A lysine near the end of a β-strand is the landmark of this site on the DUF835 domain-containing protein from Acidiplasma. An 88-residue minibinder was modelled with one strand running alongside that target strand and its first helix lying across the neighboring surface. All structures and outcomes here were computed rather than measured, so treat them as plausible but untested.

Target sequence: MGFLRIIKTDRSSINSLLSRYKIGKILISDGIILDKTVLNYNVKIQRVLTPYQLENILINSHEGSFLIVISTITLESWDTMELSVVSDLIRRMVAYGNDIVINLAGPETLNCEMIQ

Starting binder, the first baseline: MSLDEFFTKEEAKELREAVRALAKLLLPDYPETSDKIEELVETGNDDNEDIKNFKIYEEDGFIKIAFYLFAGEFIINITIEIKRRKEQ

Here is the predicted structure of the unmutated complex.
């Protein structure tokens, strides 16, 4: 059994999350800019613009540990029906031993300096 | 409301936003469950058939909400973490 964490933190939180959790892949929603210090970690980074992209990436990803950084604006713009498929996948991935950390990005997080 | 009695206005707002995000990203097909989680967060109760061991507590500078969610054939351990903020 993996875990699911939902975290709402300030703009400096990404590095703290990477030090607290063993993350293999970071997924960043539209408008999110990561600090260049993220490159000091052994992580893969992918941009996610739609729920379908999120589903496709997760299905094809085998890292076992994921950090999803998503702004509330982006999440609210995503269609609920599209999210129902992704949410089922996320629940199954956690049940099968994947660790998923979701960082709800506020305005401060949008000032991170790296774009994918 | 009960949540506002224990946490700052900013903390309560962030907690409510985290619960809404949980509902949309993880439970879009389960509005009754997401409404119940929101109710448990607001009241501090843990009386629910789908949500077990519901706790709200402070640890390591974070406000934490932890529970087990029954999701079909699986039990999922969920934790929500909000940075503890003291008003100045």
């Amino acid at each position: 059994m993996g875990f699911l964490r939902i975290i709402k933190t300030d703009r400096s939180s990404i590095n703290s999350l990477l030090s607290r959790y063993k993350i293999g892949k970071i997924l960043i929603s539209d408008g999110i800019i990561l600090d260049k210090t993220v490159l000091n970690y052994n992580v893969k980074i992918q941009r996610v613009l739609t729920p379908y992209q999120l589903e496709n990436i997760l299905i094809n990803s085998h890292e076992g540990s994921f950090l999803i950084v998503i702004s509330t604006i982006t999440l609210e713009s995503w269609d609920t029906m599209e999210l129902s498929v992704v949410s089922d996948l996320i629940r199954r991935m956690v049940a099968y031993g994947n660790d998923i950390v979701i960082n709800l990005a506020g305005p401060e997080t949008l000032n991170c300096e790296m774009i994918q | 409301m009960s949540l506002d009695e224990f946490f700052t206005k900013e903390e309560a707002k962030e907690l409510r936003e985290a619960v809404r995000a949980l509902a949309k990203l993880l439970l879009p097909d389960y509005p009754e469950t997401s409404d119940k989680i929101e109710e448990l967060v607001e009241t501090g109760n843990d009386d629910n058939e789908d949500i077990k061991n519901f706790k709200i507590y402070e640890e390591d500078g974070f406000i934490k909400i932890a529970f087990y969610l029954f999701a079909g054939e699986f039990i999922i351990n969920i934790t929500i973490e909000i940075k503890r903020r003291k008003e100045q």

The first candidate was L25Q, and its annotation was strongly affinity-reducing, as predicted. L25, in the binder's first helix, had nestled against the target's L75 and I102. With glutamine there, the model could not place the binder reliably. A polar amide was probably a poor match for those greasy side chains.

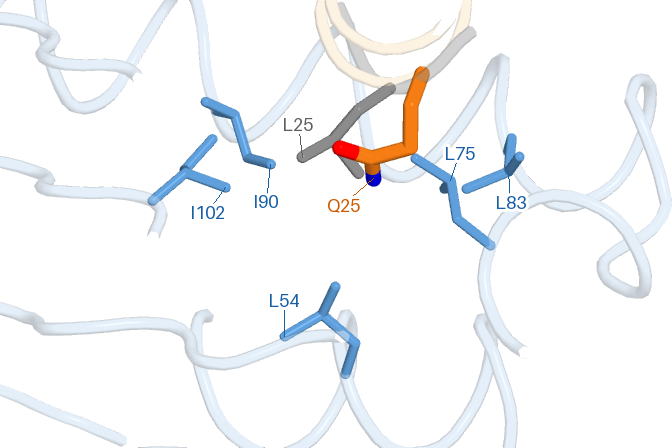
L25Q overlaid on the baseline pose near target L75, I90 and I102, with the old side chain gray, the new one orange and target residues blue. Here and below, any dashes link polar atoms that lie close in one sampled model; the description keeps to bonds found in a majority of the models.

R20K with E81F, against the baseline, was predicted to be weaker. The binder's R20, in the first helix, had only grazed target E76. E81, in the third strand, had formed salt bridges with the target's R5 and R20, touched its I7, and hydrogen-bonded through the backbone to its I6 and K8. No dependable pose emerged. Phenylalanine cannot pair with arginine as an acid does, which was a plausible cause, though neither mutation was tested alone.

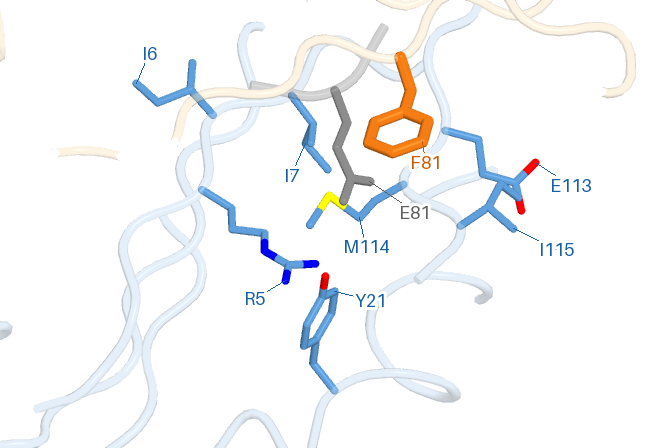
E81F beside target R5, I6, I7 and Y21.

Swapping in A21P and L22R gave a far weaker binder in the prediction. These first-helix neighbors had rested on the target's L104 and I6, respectively, and the candidate had no trustworthy placement. Either could have been responsible, since proline disrupts helical hydrogen bonding and arginine brings charge to a nonpolar contact.

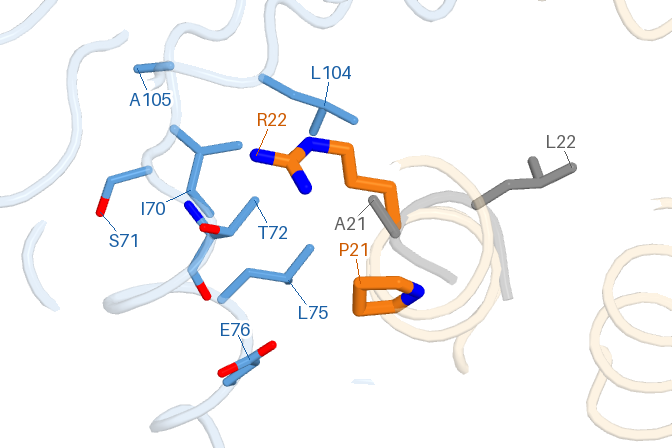
A21P and L22R overlaid on the baseline pose, with target T72, L75, E76 and L104.

For R20K with I80L, the predicted verdict was affinity-reducing. The binder's R20 had brushed target E76, and its third-strand I80 had brushed target I6. Such light contacts did not explain why the pose became uncertain. Isoleucine does favor strands more than leucine, but the effect could not be separated from that of R20K.

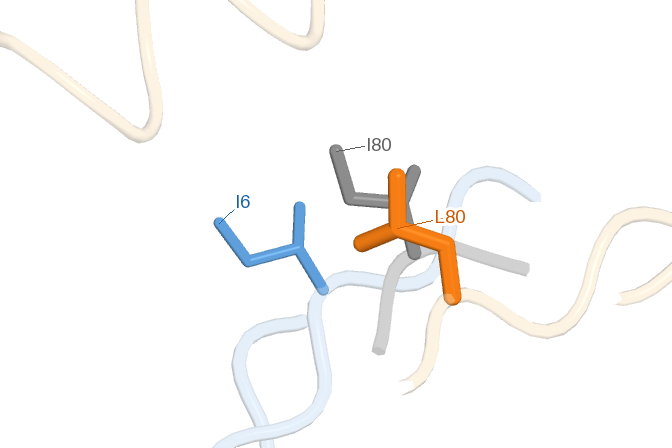
I80L overlaid on the baseline pose next to target I6.

E81D came out weaker than the baseline in the model, with no reliable pose. Aspartate kept the charge of the binder's E81 but was a methylene shorter. Charge alone therefore seemed insufficient, and glutamate's reach was probably needed to meet the target's R5 and R20.

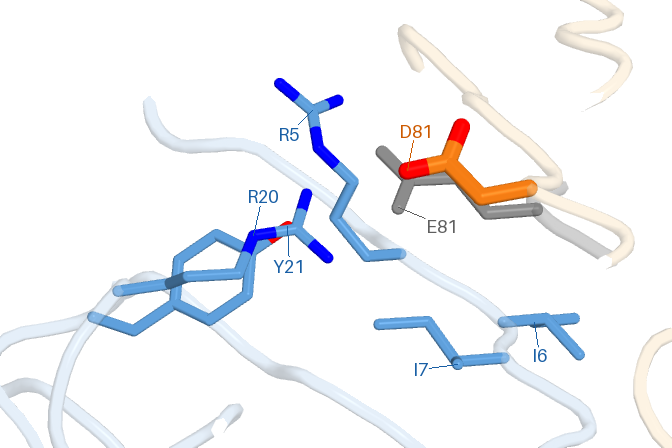
E81D overlaid on the baseline pose among target R5, I7, R20 and Y21.

With F62V, the binder ended up much weaker in the prediction. F62, in its second strand, had leaned on target T9, and the valine version could not be positioned with confidence. That was a large penalty for a modest contact, so the ring may also have supported the binder's own fold.

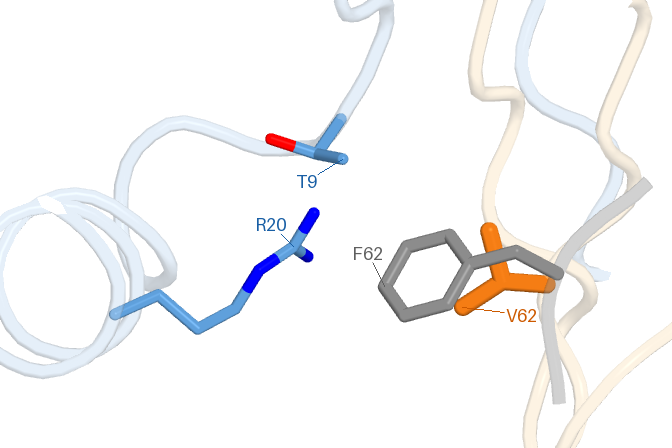
F62V near target T9 and R20.

The annotation for F62Y was affinity-neutral in the model. Tyrosine only skimmed the target's T9 and R20, where phenylalanine had sat more firmly against T9. Together with the valine result, this suggested that an aromatic ring mattered more than that particular contact. The baseline kept F62.

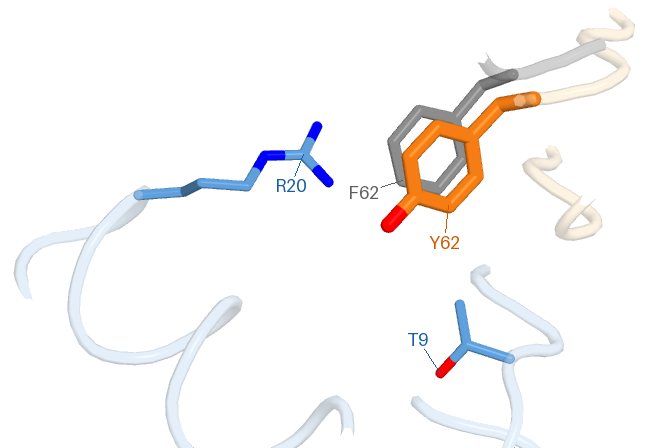
F62Y with target T9 and R20.

E14D, compared with the baseline, was predicted to be stronger. The binder's E14, in the first helix, had lain against target K8 without pairing with its charge. Aspartate kept the contact and added a salt bridge, presumably because the shorter side chain placed its carboxylate better. This candidate became the baseline.

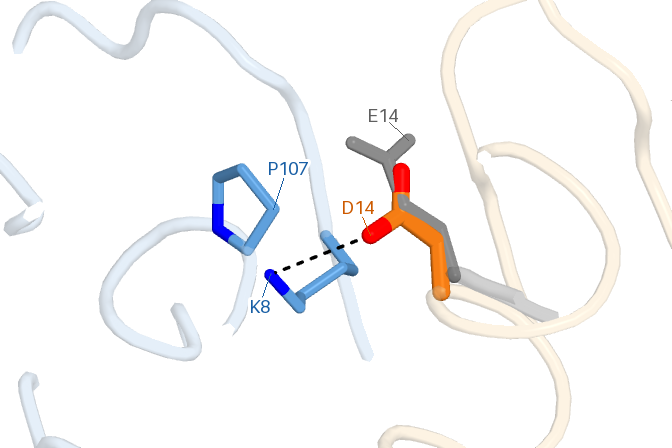
E14D beside target K8 and P107.

Putting in E17N and A18I left a weaker predicted binder. In the first helix, E17 had touched the target's K8 and T72 and formed a salt bridge with K8, while A18 had just reached target I6 and L104. The pose shifted, bringing N17 against target E108 and I18 against target K8, E108 and C112.

The binder's E11 also met target L110, and its D14 moved from target K8 to E108 and the backbone of T109. Meanwhile, binder L26 lost its hold on target L4 and I90. The lost charge, the added bulk or both may have displaced the helix, and the new contacts apparently did not compensate.

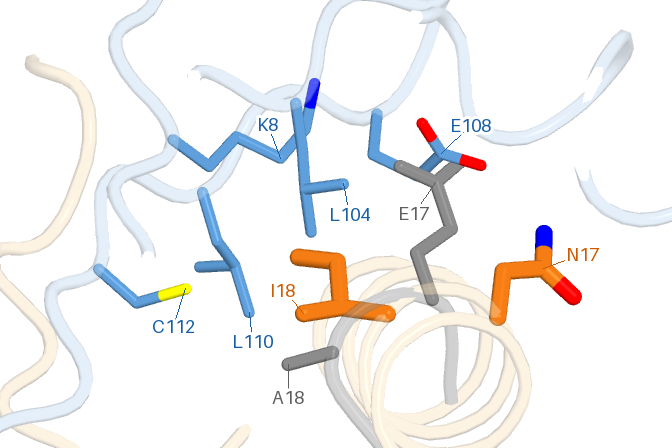
E17N and A18I, with the old binder overlaid on the new pose, near target K8, L104, E108 and C112.

E17Y with L25K was annotated as sharply affinity-reducing in the prediction, and no credible pose was found. The pair removed the binder's acid facing target K8 and put a charge where leucine had met target L75 and I102. The latter echoed L25Q, although the tyrosine could have contributed too.

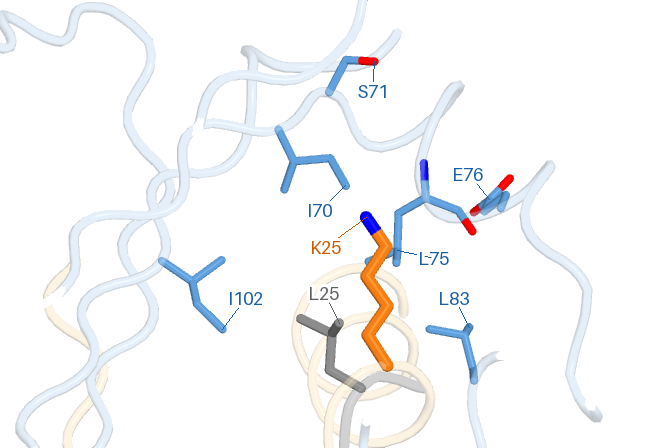
L25K overlaid on the baseline pose near target L75, L83 and I102.

E17G versus the baseline was far weaker in the model, which could not settle on a placement. This candidate isolated binder position 17. Glycine gave up the salt bridge to target K8 and the contact with T72, and it also tends to loosen helices, so both losses may have counted.

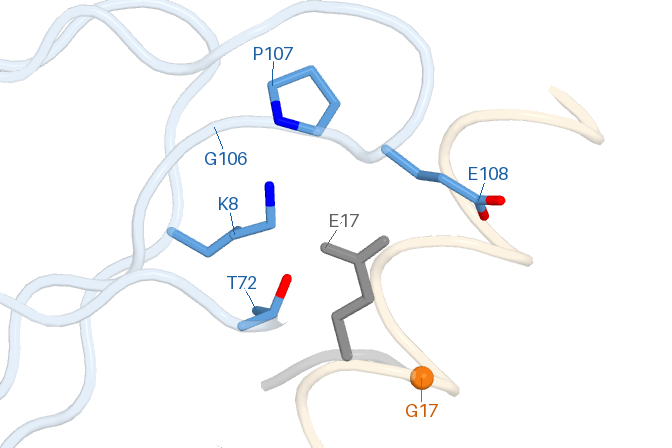
E17G overlaid on the baseline pose, with target K8, T72 and E108.

Swapping in K24R and T79E produced a stronger predicted binder. K24, in the first helix, had hydrogen-bonded to the backbone of target L75, E76 and W78 while lying against L75 and L83. Arginine kept these, except that its bond to E76 gave way to a packing contact, and it added a hydrogen bond to target T80.

In the binder's third strand, E79 retained threonine's backbone pairing with target L4 and I6 and its contact with R5, now with a salt bridge to that arginine. Elsewhere, binder R20 settled against target E76 and binder N77 against target F3, while binder E81 lost touch with target I7. Either mutation could have driven the gain, and both entered the baseline.

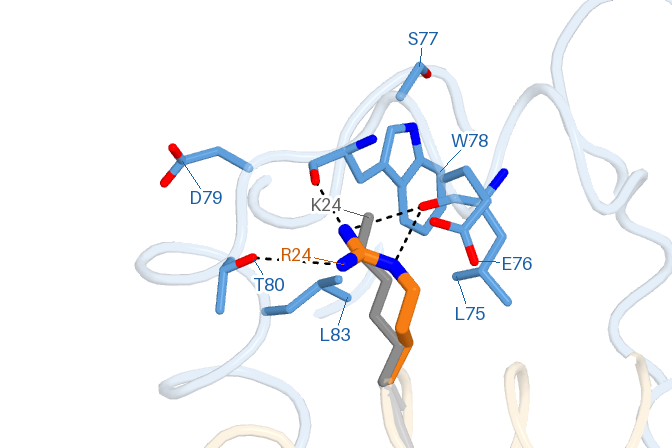
K24R with target L75, E76, W78, T80 and L83.

For L22D, the computed annotation was heavily affinity-reducing, with no convincing pose. The binder's L22 had covered target I6, and burying a carboxylate there would likely be costly. This single mutation supported the suspicion raised by the L22R pair that the position needed to stay hydrophobic.

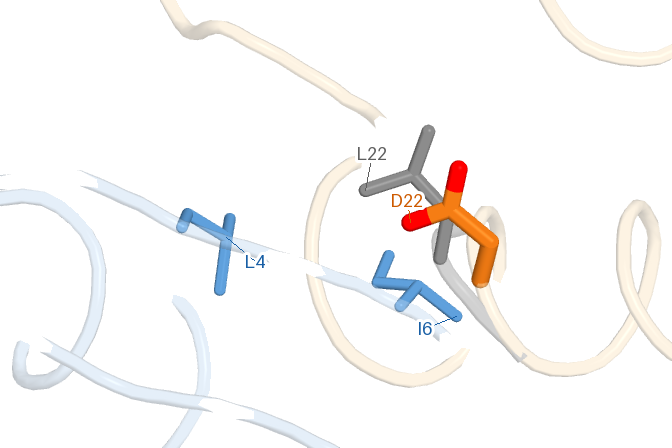
L22D near target L4 and I6.

E17F with L26Y was predicted to fall far below the baseline. Phenylalanine removed the binder's salt bridge to target K8. L26, in the same helix, had fitted against target L4, I90 and R91, with a backbone hydrogen bond to R91, and tyrosine may have been too bulky there. The placement was too uncertain to show which mattered more.

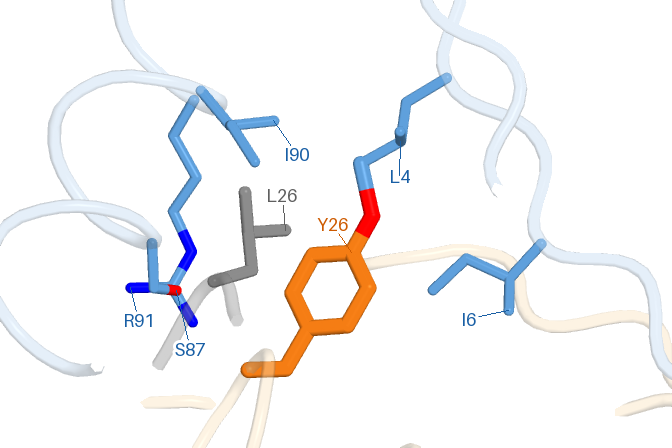
L26Y among target L4, S87, I90 and R91.

With R20N, the binder was expected to bind much like the baseline. Its R20 had by then formed a salt bridge with target E76, which asparagine replaced with a hydrogen bond. Binder R24 also lost its bond to target T80, and binder P28 its contact with target S84. A positive charge thus looked optional at binder position 20, but the baseline kept arginine.

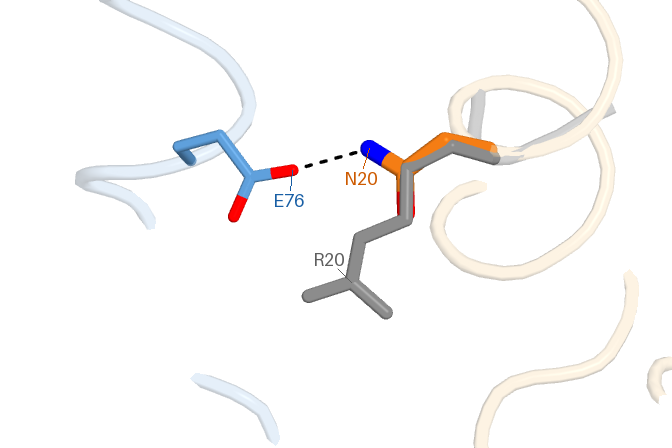
R20N facing target E76.

The annotation for R24Q with K83L was affinity-neutral, as computed. Of the binder arginine's network around target L75, E76, W78, T80 and L83, glutamine kept only the contact with L75. The binder's third-strand K83 had paired with the backbone of target K8 and touched T9 and D10, whereas leucine merely grazed K8. The contacts did not explain the tie, which cautioned against calling either basic residue essential. Neither mutation was kept.

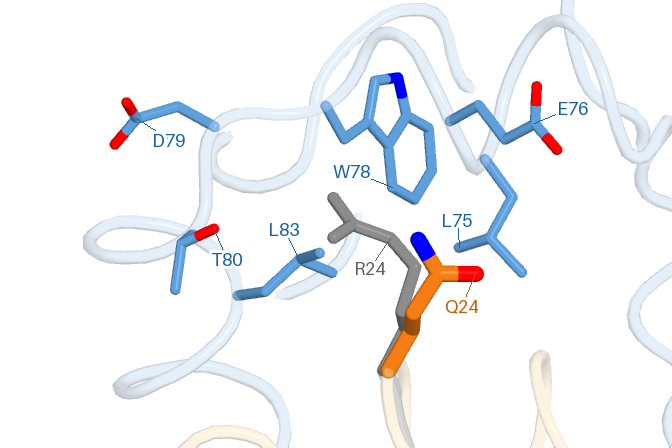
R24Q near target L75, E76, W78 and T80.

L26V with I76L, set against the baseline, was predicted to be stronger. The binder's V26 kept leucine's contacts with target L4 and R91, including the backbone hydrogen bond, but gave up I90, which binder L25 now reached. In the third strand, L76 met target R91 and V94 just as isoleucine had. Binder R24 lost its bond to target T80, and binder P28 left target S84. The hydrophobic side chains may have fitted together better, though neither mutation could be credited alone. Both were kept.

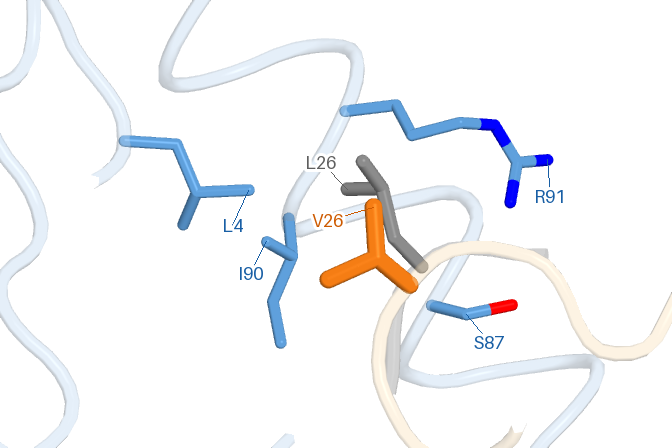
L26V with target L4, S87, I90 and R91.

That candidate was the best overall, carrying E14D, K24R, L26V, I76L and T79E. It was predicted to bind far better than the starting design, with a confidently modelled interface.

Final binder: MSLDEFFTKEEAKDLREAVRALARLVLPDYPETSDKIEELVETGNDDNEDIKNFKIYEEDGFIKIAFYLFAGEFILNIEIEIKRRKEQ

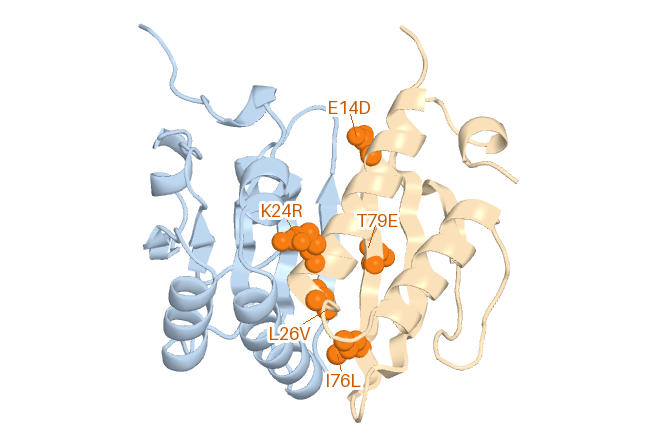
The final complex, with the target pale blue, the binder pale orange and the side chains that differ from the start as orange spheres.

Taken together, the predictions favored a binder whose third strand paired with the target's backbone at L4, I6 and K8, with well-placed acids around that seam. Binder D14 and E17 faced target K8, although only E17 held a salt bridge in the final model. Glutamate at binder 79 met target R5, and glutamate at binder 81, preferred over aspartate, met target R20.

They also favored an aliphatic face on the first helix: alanine at 21 against target L104, leucine at 22 against I6, leucine at 25 against L75, I90 and I102, and valine at 26 against L4 and R91. That valine came together with leucine at binder 76, beside target R91 and V94. Binder 62 did best with an aromatic ring, while 20 and 24 appeared to tolerate neutral polar side chains.

The changes to avoid, on these predictions, were polar or charged residues at binder 22 and 25, loss of the glutamate at 17 or 81, and a small side chain at 62. Proline at 21, isoleucine at 18, tyrosine at 26, lysine at 20 and leucine at 80 were also suspect, but each was seen only alongside another mutation.